# Reading a minibinder's interface with a GrpB family protein

We start with a 74-residue minibinder and its target, a GrpB family protein from Hyphomicrobiales. Every structure and binding outcome here is computed, and none is measured.

The target: MAHPCCFHLVHNHQQAHDAAQRLFEHLRAEIEPLLPASAEILHIGATAVPGCLTKGDLDVVVRVDRDDYPAAEAKLADRFLRNRGSVRNEEFAAFEDPNRVPHLGIQLTTKGSDLDLFHLFTAALVANPELVGRYNAIKLAYHGRPMDEYRAVKDAFVSEVLRSRPR

The starting design: GVKIIFSKSPETLKKALYRLADNDNYRLLINKEEIKITIKQKDGSYIIIIFPLKDLKISKEELPSLFVITALID

Predicted complex (target, then binder):
């Protein structure tokens, strides 16, 4: 039986968080010298949120000023694979490294642009354990289900969190 | 072969976006005029779905949340 791409939580979430944090520290030291001095390199996603269940990937956002975006984009493209299944425009690009453990995703954003939201979603979860509880309940309910089903309910949750945050 | 489809369905767009992040057979391009999704089929042919932004009934605020999902943050 061919299984569709399905959402799977790792069993040991603390181990996944620790592994992601170790890779993040190493990655930041690797790329920080290559990027504009004003670049902000942040650990984001479930492994940056205490108590959050996870697939085990490391997600990172690099936030840069608009004038620095072309240089930052070129430097990241030289070192990492472009995530071809994601948005690319003048203000955003996504990269990955499937040879890292855990799997590495890097989002490059322009500060203040429409897509400059990754750190805000992460921060909202860090600040609110009730939101983390709701996110974990969703993840448990969809563990083992097709990814598109999980992403539909996740989209609703993410949208609610981002719309509800203080201005 | 190449098959080109135009769509103004937000549901079709969301469904495609939910699948993009983990699927090398899908490619997403966005500019100021359109969202273009290129799908490579098993037989080597391509489907291109074009969503002209002028025809799409999706607010600007909704579009960033779709990109958060498609950028694969967990």
């Amino acid at each position: 039986m061919a299984h569709p791409c399905c959402f799977h939580l790792v069993h040991n979430h603390q181990q996944a968080h620790d592994a992601a944090q170790r890779l993040f520290e190493h990655l930041r030291a690797e790329i920080e010298p290559l990027l504009p001095a004003s670049a902000e390199i942040l650990h984001i996603g479930a492994t940056a949120v205490p108590g959050c269940l996870t697939k085990g990937d490391l997600d990172v956002v690099v936030r840069v000023d608009r004038d620095d975006y072309p240089a930052a984009e070129a430097k990241l493209a030289d070192r990492f694979l472009r995530n071809r299944g994601s948005v690319r425009n003048e203000e955003f690009a996504a990269f990955e490294d499937p040879n890292r453990v855990p799997h590495l995703g890097i989002q490059l954003t322009t500060k203040g642009s429409d897509l400059d939201l990754f750190h805000l979603f992460t921060a909202a979860l860090v600040a609110n354990p009730e939101l983390v509880g709701r996110y974990n309940a969703i993840k448990l309910a969809y563990h083992g289900r097709p990814m598109d089903e999980y992403r539909a309910v996740k989209d609703a949750f993410v949208s609610e969190v981002l719309r509800s945050r203080p201005r | 072969g190449v098959k080109i489809i135009f769509s103004k369905s937000p549901e079709t767009l969301k469904k495609a976006l939910y699948r993009l992040a983990d699927n090398d057979n899908y490619r997403l391009l966005i500019n100021k005029e359109e969202i273009k999704i290129t799908i490579k089929q098993k037989d080597g042919s391509y489907i291109i779905i074009i969503f002209p932004l002028k025809d799409l009934k999706i607010s600007k605020e909704e579009l960033p949340s779709l990109f958060v999902i498609t950028a694969l943050i967990d």

Here is how the two sit together. The binder's first helix sets Y18, R19 and D22 against the target helix that carries D148 and R151. Its second strand lies along the target loop around V87, and its second helix reaches the target's D114, F118 and V158. The binder ends in a short tail, with I73 and D74 near the target's D59.

Each variant is built on the current lead, the best design so far, and compared with it. Edits always name binder residues.

## The first helix

Looking first at L20A, the predicted binding verdict is neutral. L20 rests against the target's G85, while alanine only grazes it. That contact seems to count for little, and the starting design remains the current lead.

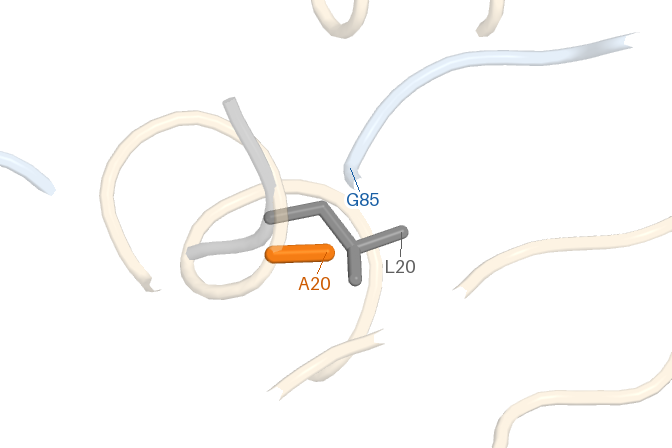
L20A beside target G85, with the old side chain in gray, the new one in orange and the target in blue. In every panel, a dashed line is a polar contact in that particular model; the text counts only contacts that most of the models share.

Grafting Y18W onto the current lead loosens its predicted grip. The tyrosine lies against the target's D148, R151, A152 and D155, with hydrogen bonds to R151 and D155. Tryptophan cannot be placed reliably, so we can only infer that its larger ring or missing hydroxyl suits this spot poorly. We keep Y18.

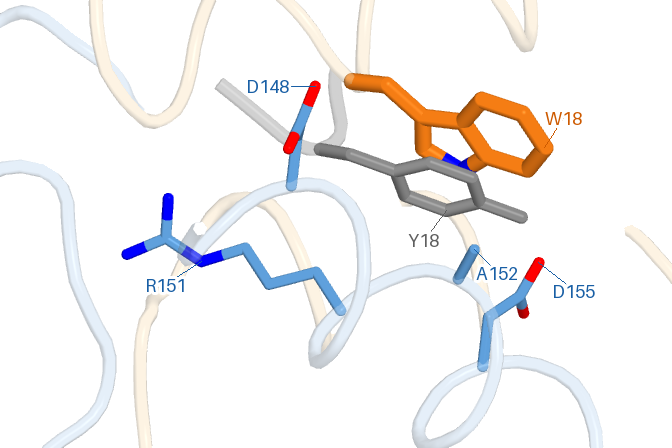
Y18W with target D148, R151, A152 and D155.

## The tail and the contacts leading up to it

Next is I73R. Predicted verdict: a gain. In the tail, isoleucine touches the target's D59 and F118. Arginine forms salt bridges with the target's D57 and E96 and a hydrogen bond to H103. A long, positive side chain appears to suit this acidic patch, despite the like charge of target K55 nearby. R73 joins the current lead.

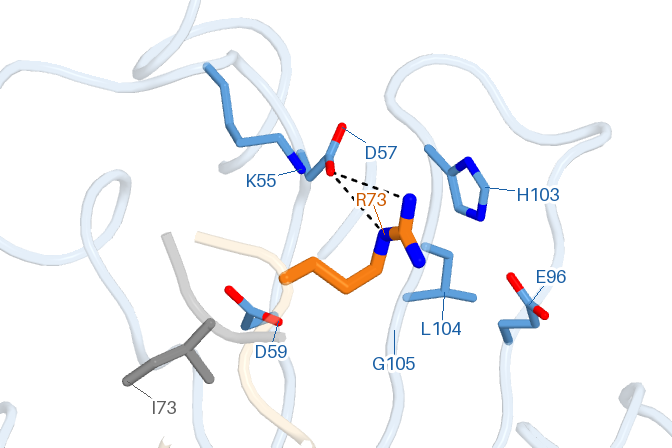
I73R, with the old binder laid onto the new pose, among target K55, D57, D59, E96 and H103.

For binding to the target, L28E/S59F/S65N is predicted to be very harmful. Beforehand, the strand's L28 lies against target S86 and V87, the second helix's S65 hydrogen-bonds to target S159, and the binder's loop residue S59 has no steady partner. None of the replacements has a dependable placement. A charge beside valine could be costly, but we cannot single out one edit, and we keep none.

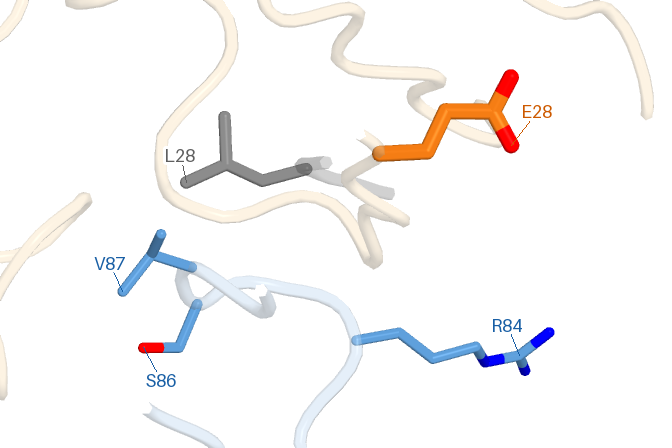
L28E, laid onto the earlier design's pose, near target R84, S86 and V87.

With R73N, the computed verdict is unfavorable. Asparagine still touches target D57 and keeps a backbone hydrogen bond to D59, but both salt bridges and the bond to H103 disappear. Polarity alone seems a poor substitute for reach and charge, so R73 stays.

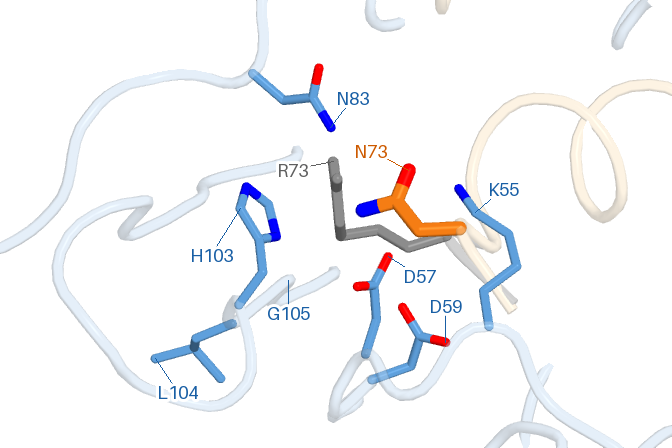
R73N with target K55, D57, D59 and H103.

Putting D74Y into the current lead weakens its modelled hold. The terminal aspartate makes a salt bridge with target K139 and hydrogen bonds to T54 and the backbone of K55 and G56. Tyrosine gives these up and lies against the target's K55, D59 and K154, while binder A71 loses its contact with target Q107. A small acid probably fits this polar site better, and we keep D74.

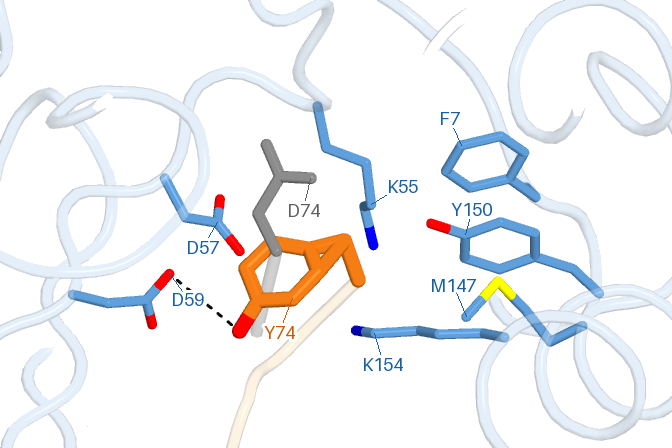
D74Y with target K55, D59, Y150 and K154.

## The second strand

Now take I30Q. Predicted verdict: a gain. Isoleucine leans on the target's V87. Glutamine trades that for a hydrogen bond to N89 and preserves the backbone pairing with R88. The new polar partner may explain the improvement, which comes even though binder R19 loses its salt bridge to target D148. We carry Q30 forward.

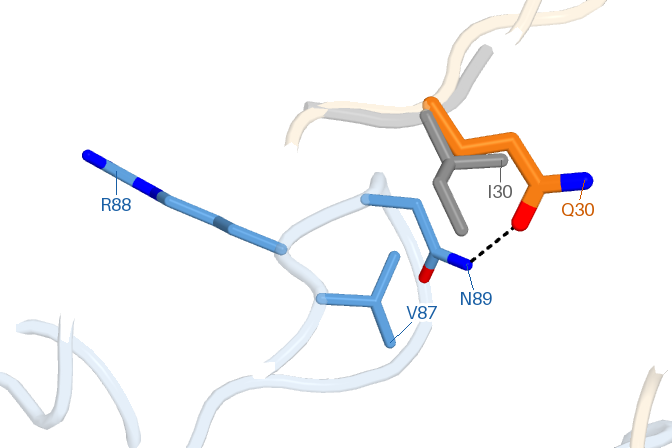
I30Q alongside target V87, R88 and N89.

## The second helix and the tail

For predicted binding, S65D/A71R/D74Y is severely harmful. In the current lead, S65 hydrogen-bonds to target S159, A71 nestles against target F92 and F118, and D74 pairs with target K139. Where the new residues would sit is uncertain. Arginine might crowd the aromatic rings, and D74Y has already fared poorly alone, but we cannot apportion this larger loss. All three are dropped.

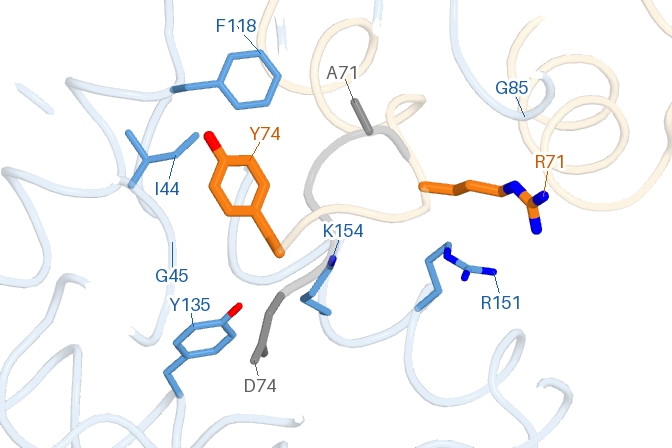
D74Y and A71R with target I44, F118, Y135, R151 and K154.

Looking at L72M, the modelled verdict is neutral. This tail leucine contacts the target's D59, F118 and F121, with a backbone hydrogen bond to K154. Methionine retains only F118. The contacts do not explain why so little changes, and L72 stays.

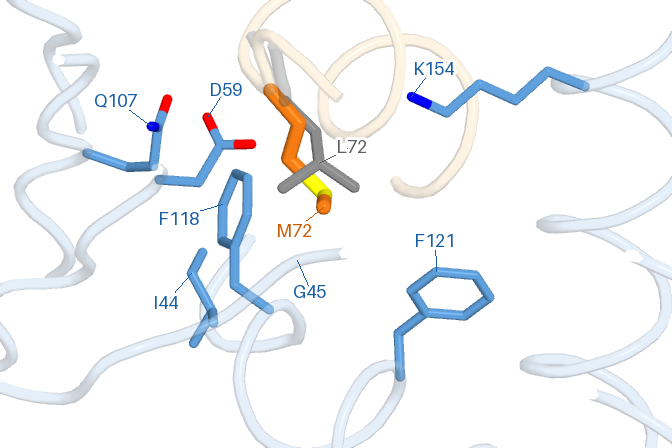
L72M with target D59, F118, F121 and K154.

Grafting I69S onto the current lead improves its predicted grip. On the second helix, isoleucine sits against the target's K154, D155 and V158, two of them charged. Serine still touches D155 and V158, and adds a hydrogen bond to D155 and a backbone one to K154. A small hydroxyl plausibly suits this surface better. The salt bridge from binder R19 to target D148 also returns, and we adopt S69.

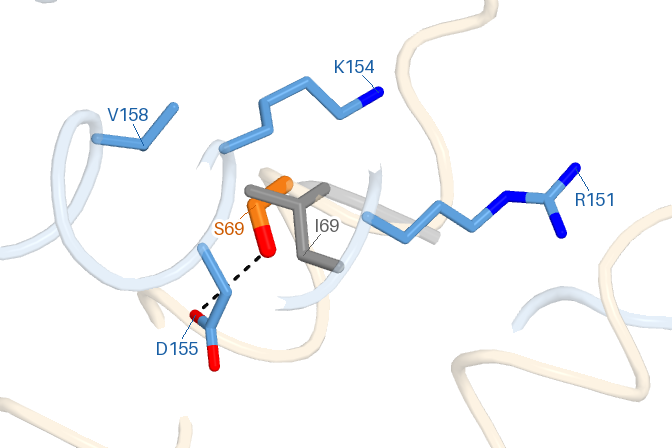
I69S facing target R151, K154, D155 and V158.

## The target loops around G85 and D114

On to L28V. Computed verdict: neutral. Valine preserves the strand's backbone hydrogen bonds with target R84 and R88 and its contact with V87, while touching G85 in place of S86. Either hydrophobic side chain seems to serve, and the current lead is unchanged.

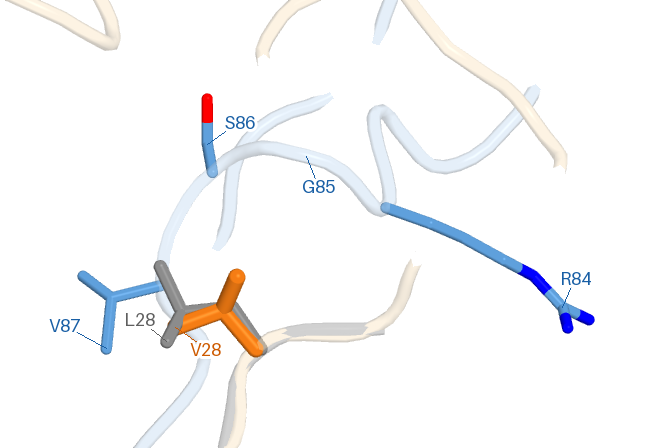
L28V against target R84, G85, S86 and V87.

For binding to the target, P64S is predicted to be inconsequential. This second-helix proline rests on target D114, whereas serine hydrogen-bonds to that residue's backbone. Binder K60 also gains a salt bridge to it. Extra polar contacts need not bring a net benefit, and the current lead stands.

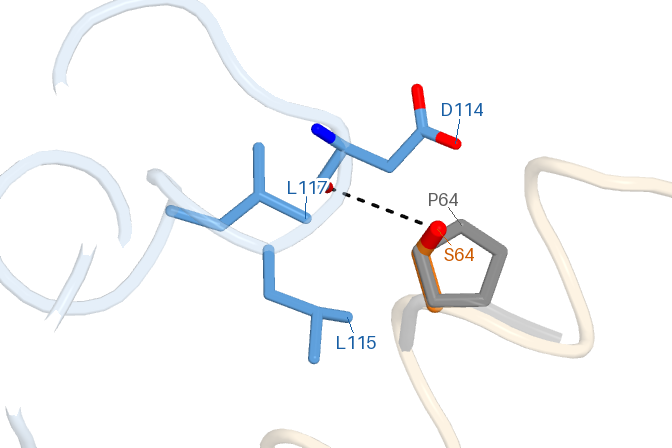
P64S near target D114, L115 and L117.

Taking L20A/L28V/P64S together, the predicted verdict is favorable. A20 now settles against target G85, which leucine only brushes in the current lead. V28 also meets G85 and keeps the backbone pairing, while S64 only skims target D114, L115 and L117. Elsewhere, binder D22 gains contact with target M147 and R151, and binder D24 makes a backbone hydrogen bond to target R84.

Notice that each edit is neutral alone, although for L20A that comparison uses the starting design. Together they may let the binder seat itself a little differently, but no single one earns the credit. All three enter the current lead.

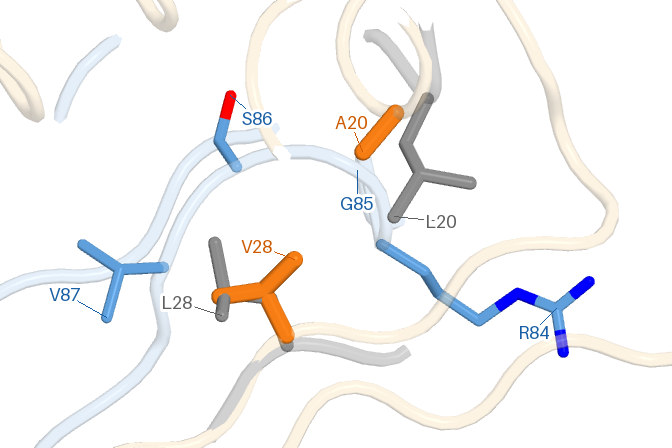
L28V and L20A beside target R84, G85, S86 and V87.

## Charged residues of the tail and strand

Adding R73K to the current lead leaves its expected grip about the same. Lysine keeps the salt bridge to target E96, loses the one to D57 and the hydrogen bond to H103, and adds a backbone hydrogen bond to R151. Set beside isoleucine and asparagine, this suggests that length and positive charge matter more than arginine's exact bonds. We retain R73.

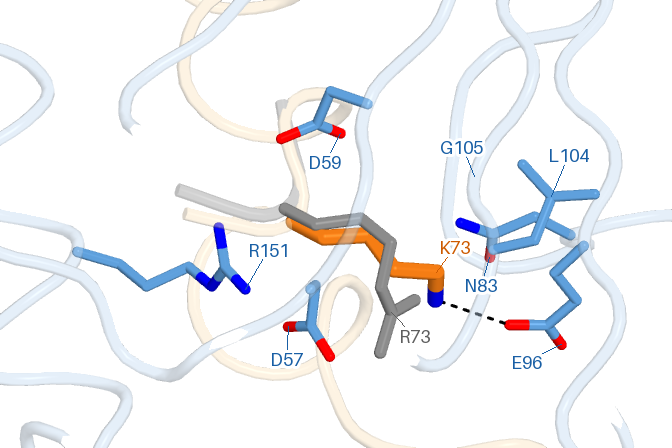
R73K with target D57, D59, E96, G105 and R151.

Consider R27G. Predicted verdict: neutral. The strand's arginine lies against the target's R84, which glycine hardly reaches. Perhaps contact between two positive residues offers little to lose. R27 stays.

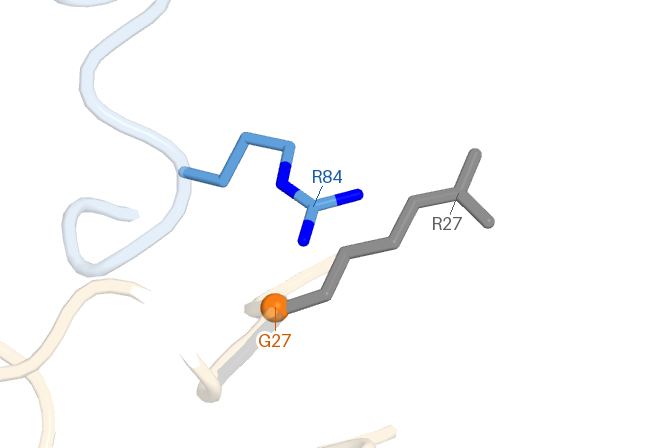
R27G beside target R84.

## The whole interface

The best design overall carries L20A/L28V/I30Q/P64S/I69S/I73R. It is predicted to bind far better than the start, and its interface is modelled with confidence.

Its sequence: GVKIIFSKSPETLKKALYRAADNDNYRVLQNKEEIKITIKQKDGSYIIIIFPLKDLKISKEELSSLFVSTALRD

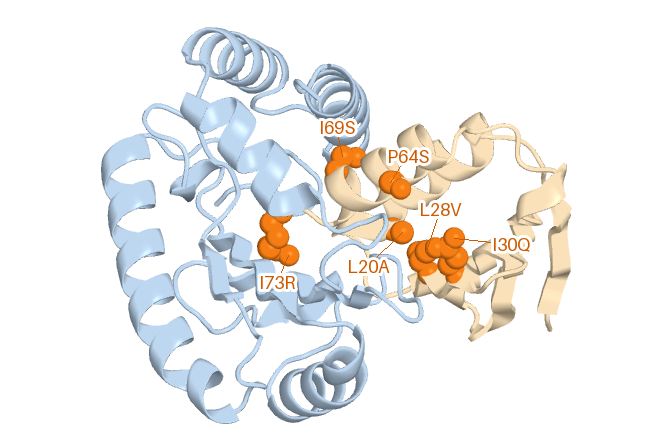
The final complex, with the target in pale blue, the binder in pale orange and side chains that differ from the start as orange spheres.

So what does this target want? In the binder's tail, the predictions favor a long, positive side chain at 73, arginine or lysine, facing the target's D57 and E96. They prefer aspartate to tyrosine at 74, although its salt bridge to target K139 is absent from the final model. On the helices, they favor tyrosine at 18 and a small, polar serine at 69, both hydrogen-bonding to target D155.

Along the strand, they favor backbone pairing with target R84 and R88, leucine or valine at 28, and glutamine at 30 reaching target N89. Smaller residues at 20, 28 and 64 help as a set, while 27 tolerates glycine and 72 methionine.

The predictions argue against tryptophan at 18, isoleucine or asparagine at 73, and tyrosine at 74. They weigh most heavily against L28E/S59F/S65N and S65D/A71R/D74Y. Both combinations replace S65 and put a charge on a hydrophobic contact, which makes those moves suspect, though neither is tested alone.